Client: The target is the ferredoxin component of the bacterial naphthalene 1,2-dioxygenase/salicylate 5-hydroxylase systems.

Target sequence: MSENNENWLEVSDESGIEIEDIVRFDHDNKSYCVYKLEDGYYATDGLCTHEAVHLEDGLVIDDEIECPMHQGIFKIKTGEAISPPACVDLKTYPVKVDNGKIFIKILSK

Starting minibinder: QHYLSKEEIEETVLKAVEEIAEEVGVEDEEMIEFMFNSMLRYVMRRLGLEEGEEEEEDLEELLEELRQRLRRQFRKKLRRR

This is the structural model for those sequences.
């Protein structure tokens, strides 16, 4: 068996996912969001860094995710917090599609 | 071409949000406020109103684009709840 399988975890099937959709993924008491953008899939931490509110309920416009609590806007591709007062950046994670399924890479470091 | 005041833009955005909320079925005041603040923020940024130079026709085109995106996204949020 391959050792640790490179830490790619299956998120969901990609069928039915539209551009600007947000897919929530929970693993080991942490939560993540996967976003479909025009140029591919991206992933961030699932909780807004300012409030512990889930970004799955946020709004995606211009490759940015806006927290529903009105204080956090982040660039999805980089995790950068861009709305004042600045929040801590979101961590981002690699995403791939394999055989019609979406995978997120969660590093143990 | 003519310049729109901040208040005129806010009123136009509010009308659009009210139409979207009615169409989609959003009744939650906090969700409507989120829609409004989000839409207004993107409108103001896209129009460059920090510098005050956009046309009324550009506003209507932008609002139509944002209306479609907000309608779709909030329909999905309501289905999850």
């Amino acid at each position: 068996m391959s050792e640790n399988n490179e830490n790619w975890l299956e998120v969901s099937d990609e069928s039915g996912i539209e551009i600007e959709d947000i897919v929530r993924f929970d693993h080991d008491n942490k939560s993540y969001c996967v976003y479909k953008l025009e140029d591919g899939y991206y992933a961030t931490d699932g909780l807004c860094t300012h409030e512990a509110v889930h970004l799955e309920d946020g709004l995606v416009i211009d490759d940015e995710i806006e927290c529903p609590m009105h204080q956090g806007i982040f660039k999805i591709k980089t995790g950068e917090a861009i709305s004042p007062p600045a929040c801590v950046d979101l961590k981002t994670y690699p995403v791939k599609v394999d055989n019609g399924k979406i995978f997120i890479k969660i590093l143990s470091k | 071409q003519h310049y729109l005041s901040k208040e005129e833009i806010e009123e136009t955005v509010l009308k659009a949000v009210e139409e979207i909320a009615e169409e989609v079925g959003v009744e939650d005041e906090e969700m409507i406020e989120f829609m409004f603040n989000s839409m207004l923020r993107y409108v103001m940024r896209r129009l460059g109103l920090e510098e005050g130079e956009e046309e009324e026709e550009d506003l209507e085109e932008l609002l139509e684009e944002l209306r479609q995106r907000l309608r779709r996204q909030f329909r999905k949020k309501l289905r999850r709840r």

Consultant: All structures and binding changes here are computed, not measured, and reflect how a structure prediction model rates each variant's interface.

Client: What do T12A and L70I do to the starting binder?

Consultant: The design outperforms it in silico and becomes the template, the best design so far, on which further substitutions are made. Binder position 12 has no stable target contact either way. In helix 3, L70 rests on target L59, whereas I70 only grazes L59 and I61, and binder F74 now settles against L59. That repacking may help, but neither substitution is tested alone.

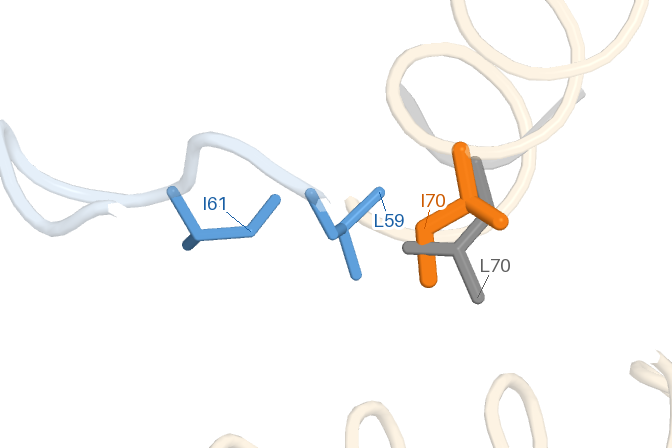
L70I is shown near target L59 and I61, with the old side chain gray, the new one orange and target residues blue. Only one of the repeated predictions is pictured each time, with dashes for its possible hydrogen bonds; a bond that most other predictions lack is treated as absent in the text.

Client: What about K77H?

Consultant: Predicted binding is sharply reduced. Binder K77 lies along target D57 and hydrogen bonds to the backbone of E56 and G58. Histidine keeps none of this, and contacts with target I61, D62 and E64 also disappear. This acidic edge probably suits lysine's reach and positive charge.

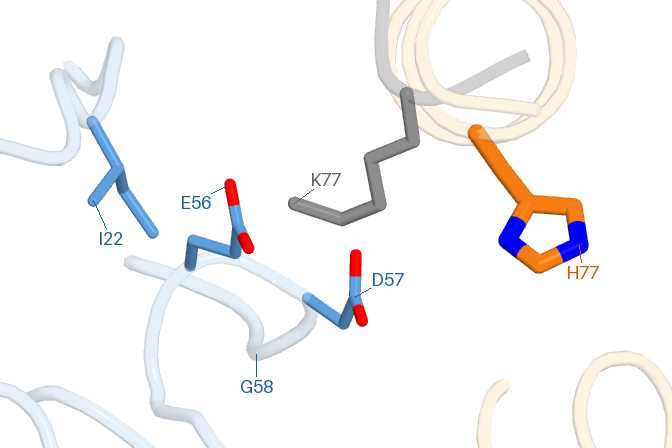
K77H is shown with target I22, E56, D57 and G58.

Client: And Y42T, in helix 2?

Consultant: Predicted binding is essentially unchanged, so the template stays. Binder Y42 touches target I61 and hydrogen bonds to its backbone and to E64. Threonine keeps only the nonpolar contact, suggesting that those hydrogen bonds are dispensable.

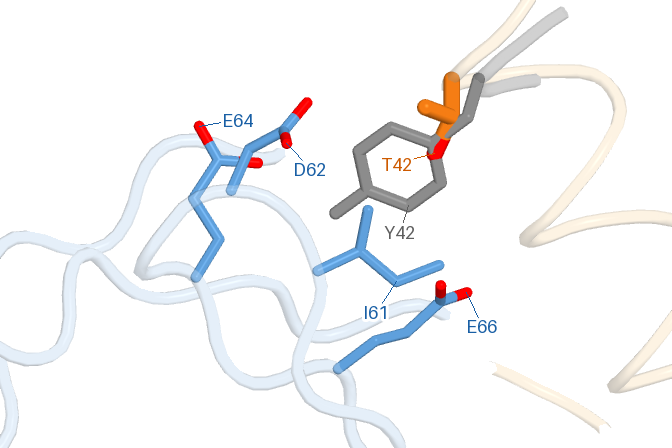
Y42T is shown with target I61, D62, E64 and E66.

Client: How do F34V and L66I fare together?

Consultant: They underperform badly in silico. Binder F34 spreads across target G58, L59, E66, C67 and P68, while binder L66 meets target I61. Neither replacement holds a contact, and the binder shifts position. Valine is probably too short to fill the ring's place, though L66I may share the blame.

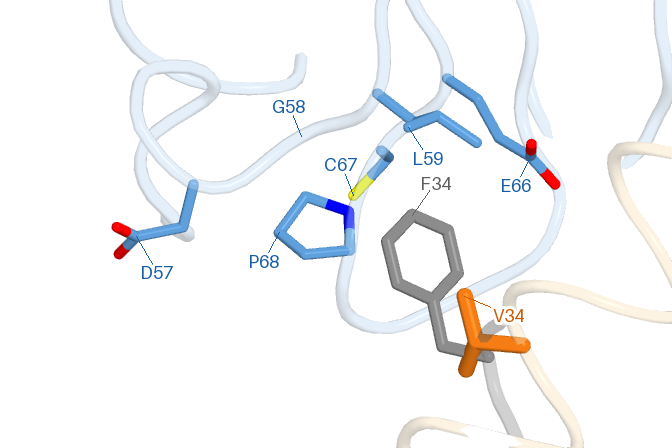
F34V is shown with target D57, G58, L59, E66, C67 and P68.

Client: What happens with Y42D, I70F and R80K?

Consultant: Predicted binding is greatly reduced. The binder's D42 only brushes target I61 and brings negative charge toward an acidic strand. K80 loses arginine's salt bridges to target E56 and D57. F70 makes fuller contact with target L59 and I61, but any benefit is outweighed, plausibly by the other changes.

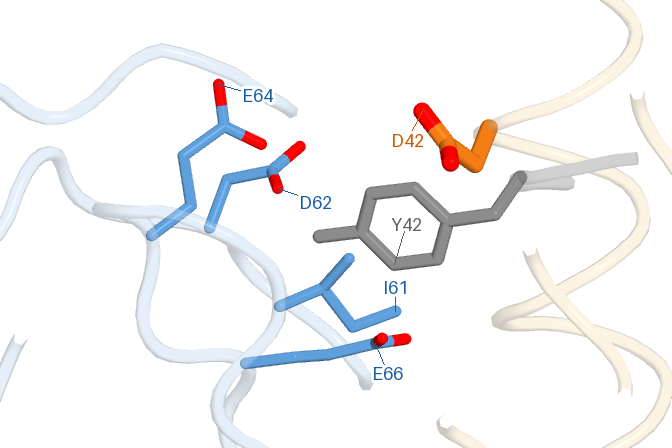
Y42D is shown with target I61, D62, E64 and E66.

Client: And Y42H alone?

Consultant: Predicted binding is improved, making this the new template. Binder H42 still lies against target I61, but trades tyrosine's hydrogen bonds for one to E66. A compact polar ring may fit better where nonpolar and acidic surfaces meet.

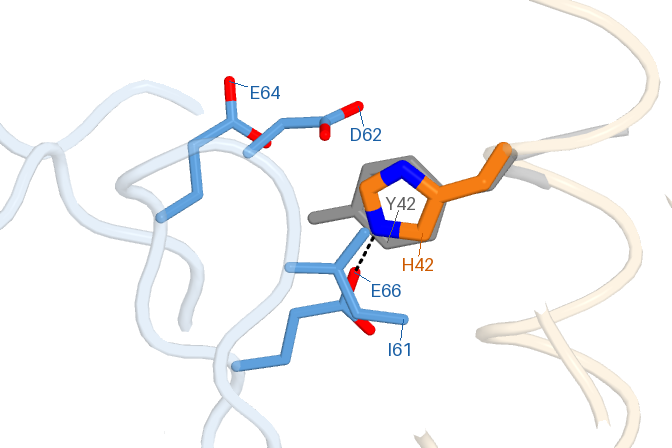
Y42H is shown with target I61, D62, E64 and E66.

Client: What comes of H42Y with R69W?

Consultant: This design falls far below the template in silico. The restored tyrosine touches target I61 and D62 but lacks histidine's bond to E66. Binder W69 contacts target E20, L59 and I61, yet gives up arginine's salt bridges to E20 and D62. Binder R41 and R46 lose salt bridges too. Undoing Y42H presumably costs something, and the lost charge pairing may add to it.

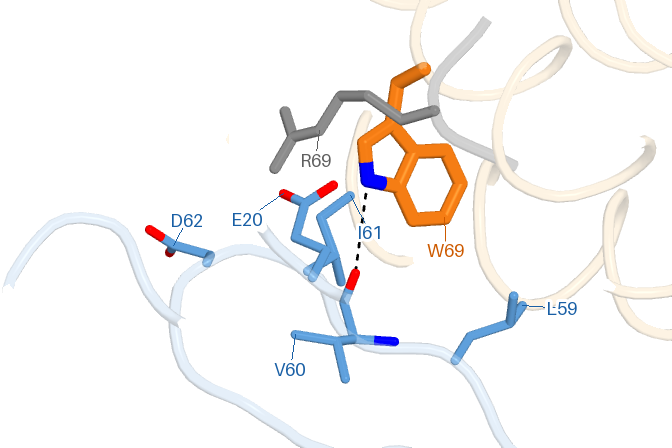
R69W is shown with target E20, L59, V60, I61 and D62.

Client: How about R45K, E54A and Q68E?

Consultant: They leave predicted binding about level and are not kept. Binder K45 preserves arginine's salt bridge to target E64, so either positive side chain seems adequate. Binder positions 54 and 68 stay clear of the target.

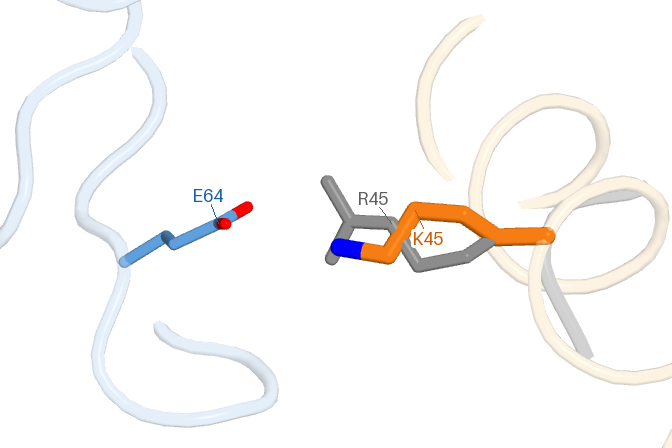
R45K is shown with target E64.

Client: What is the result of V26E, E30F and L62A?

Consultant: The design outperforms the template in silico and replaces it, carrying all three forward. Binder E30 has no stable contact, whereas F30 lies against target P68 and M69, a nonpolar stretch of loop suited to an aromatic ring. Binder positions 26 and 62 remain off the interface, and I70 loses contact with target L59. F30 is the likeliest contributor, though it is not isolated.

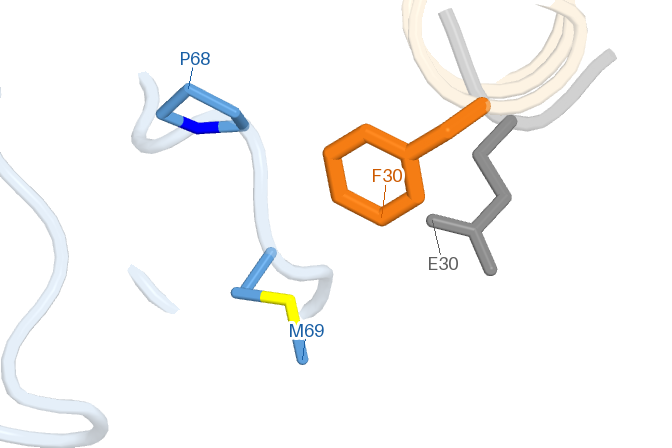
E30F is shown with target P68 and M69.

Client: And K6E, L49I and R67K?

Consultant: Predicted binding holds steady, and so does the template. None of these binder positions engages the target before or after, which may explain why even a charge reversal is tolerated.

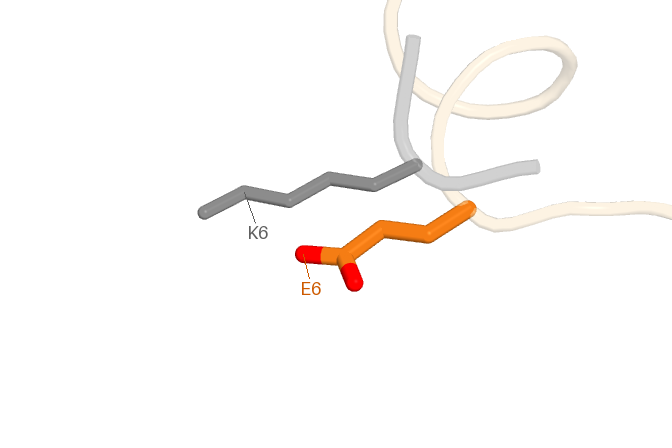
K6E is shown, with no target residue close enough to draw.

Client: What does Q68E do by itself?

Consultant: It makes no appreciable difference in silico. Neither side chain at binder position 68 reaches the target. Salt bridges appear from binder R45 to target D62 and from binder R80 to target E56, without a clear benefit.

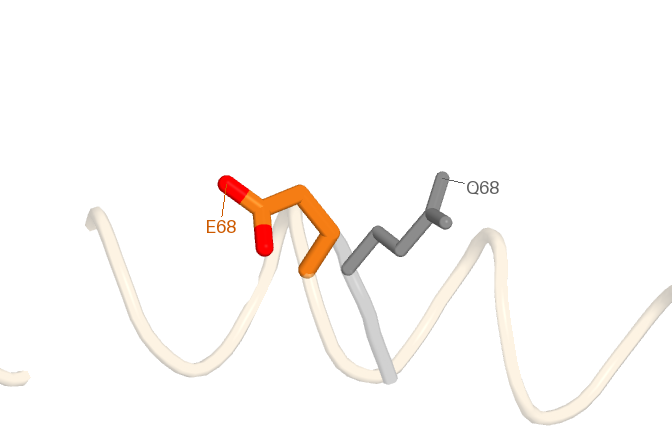
Q68E is shown, with no target residue within drawing range.

Client: What about E29P with R67K?

Consultant: Predicted binding is again unchanged. Both binder positions lack lasting target contacts, old or new. Proline can disrupt a helix, but seems tolerated here, early in helix 2.

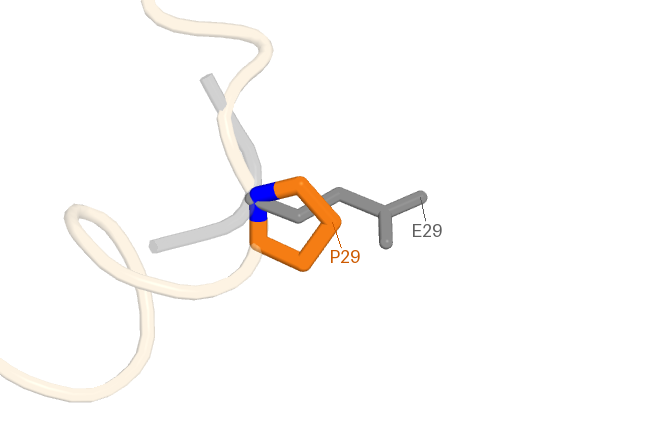
E29P is shown, with no target residue nearby.

Client: How do F30E and L66F compare with the template?

Consultant: They underperform in silico. Binder E30 only skims target M69, giving up the ring's contact with P68, while binder F66 meets target I61 much as leucine does. This supports a role for F30, although a cost from the bulkier F66 cannot be excluded.

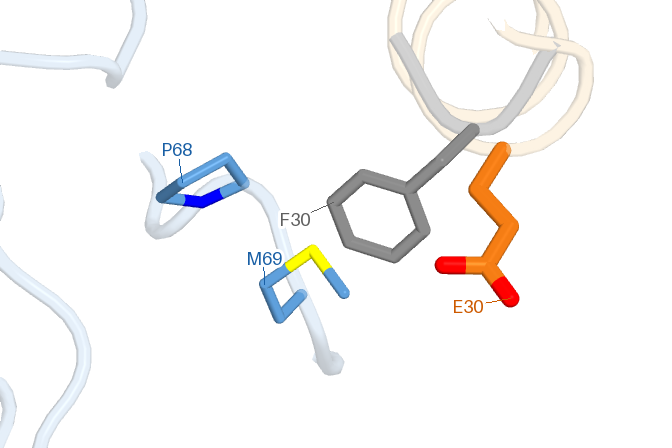
F30E is shown with target P68 and M69.

Client: And S38K, R72K and Q73L?

Consultant: Predicted binding is drastically reduced, and the binder cannot be placed reliably, so its new contacts are unknown. In the template, S38 hydrogen bonds to target E66, and R72 only grazes target E18, I19 and E20. Binder Q73 lies over target L59 and V60, hydrogen bonding to E20 and the V60 backbone. Leucine's side chain cannot make those bonds, and lysine may crowd serine's site, but the causes cannot be separated.

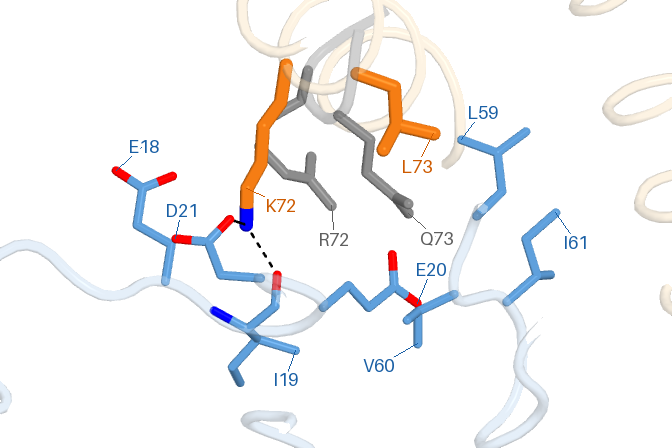
Q73L and R72K are shown with target E18, I19, E20, D21, L59, V60 and I61.

Client: What does D58E change?

Consultant: Very little in silico, so the template stands. The substitution lengthens an acidic side chain in binder helix 3 that is off the interface in both forms.

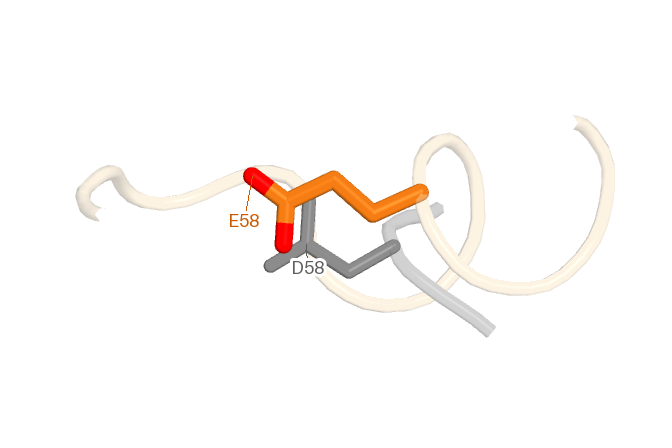
D58E is shown, with no target residue near enough to include.

Client: And R45K paired with R67K?

Consultant: Predicted binding stays about the same. Binder K45 again maintains the salt bridge to target E64, and position 67 makes no contact. Charge seems to matter more than shape at binder position 45.

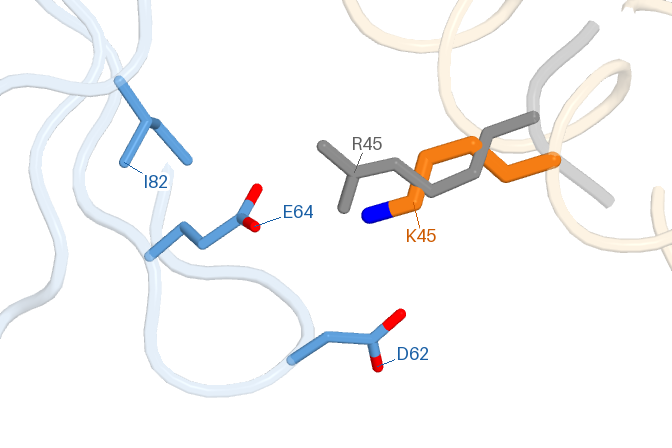
R45K is shown with target D62, E64 and I82.

Client: What happens with F74L and K77S?

Consultant: The pair underperforms in silico. Binder L74 loses the ring's contact with target L59, although binder I70 now reaches that residue. Binder S77 hydrogen bonds to target D57 but lacks lysine's charge and its bond to the G58 backbone. The loss fits a preference for lysine there, though either shortening could be responsible.

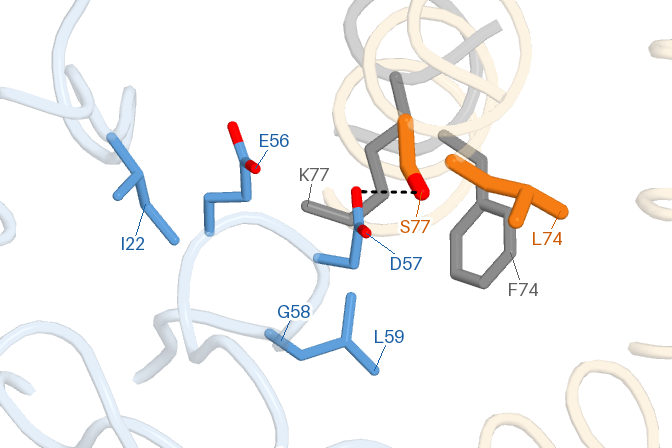
K77S and F74L are shown with target I22, E56, D57, G58 and L59.

Client: What about F34M, R41E and R46V?

Consultant: Predicted binding is strongly reduced. Binder M34 keeps most of phenylalanine's contacts but misses target C67, and binder F30 slips off target P68. Binder R41 pairs with target E64 and E66 and touches I73, whereas E41 puts like charge beside E66. Binder V46 loses arginine's salt bridge to target D62. Repulsion and lost charge pairing are plausible causes, though no substitution is isolated.

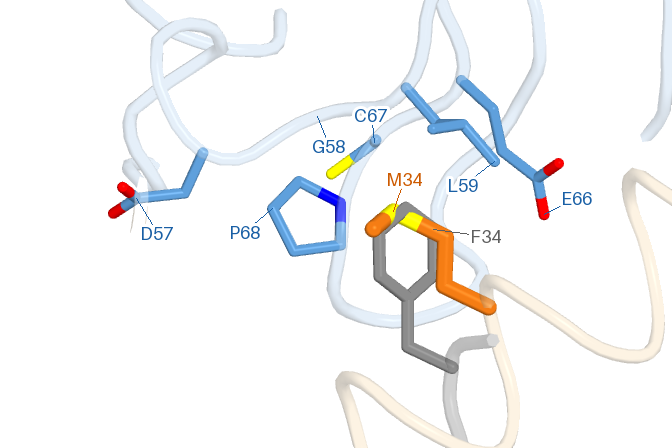
F34M is shown with target D57, G58, L59, E66, C67 and P68.

Client: Which design is best overall?

Consultant: The one carrying T12A, V26E, E30F, Y42H, L62A and L70I. It far outperforms the start in silico, with a confidently predicted interface. In its model, H42 retains contact with target I61 but not the bond to E66, so that bond is an uncertain explanation for histidine's advantage.

Final sequence: QHYLSKEEIEEAVLKAVEEIAEEVGEEDEFMIEFMFNSMLRHVMRRLGLEEGEEEEEDLEEALEELRQRIRRQFRKKLRRR

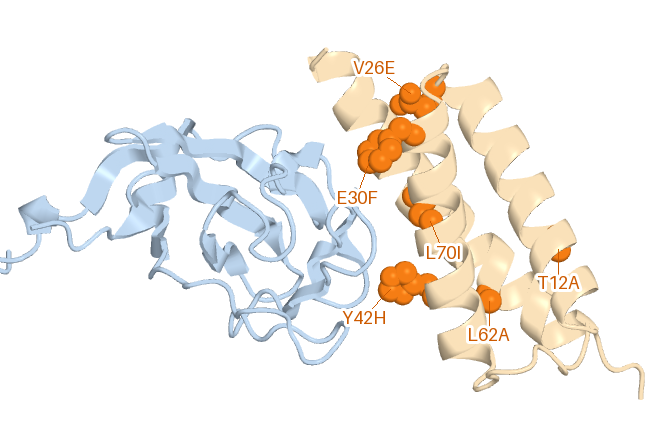
The final complex is shown with the target pale blue, the binder pale orange and side chains differing from the start as orange spheres.

Client: What does this target want from a binder?

Consultant: The predictions favor nonpolar contacts ringed by positive charge, presented by helices 2 and 3. On the binder, that means aromatic F34 over the target's L59 and P68 region, F30 against P68 and M69, and F74 on L59, with L66, I70 and H42 covering target I61. Small S38 and polar Q73 supply hydrogen bonds to target E66, E20 and the V60 backbone.

Around these, binder R41, R46, R69, K76, K77 and R80 face the target's acidic residues, and position 45 accepts arginine or lysine. The predictions argue against histidine at binder position 77. More tentatively, since these changes come in combinations, they discourage acids at 30, 41 or 42, smaller side chains at 34 or 74, lysine at 38 or 80, leucine at 73, and trading salt bridges for nonpolar contact.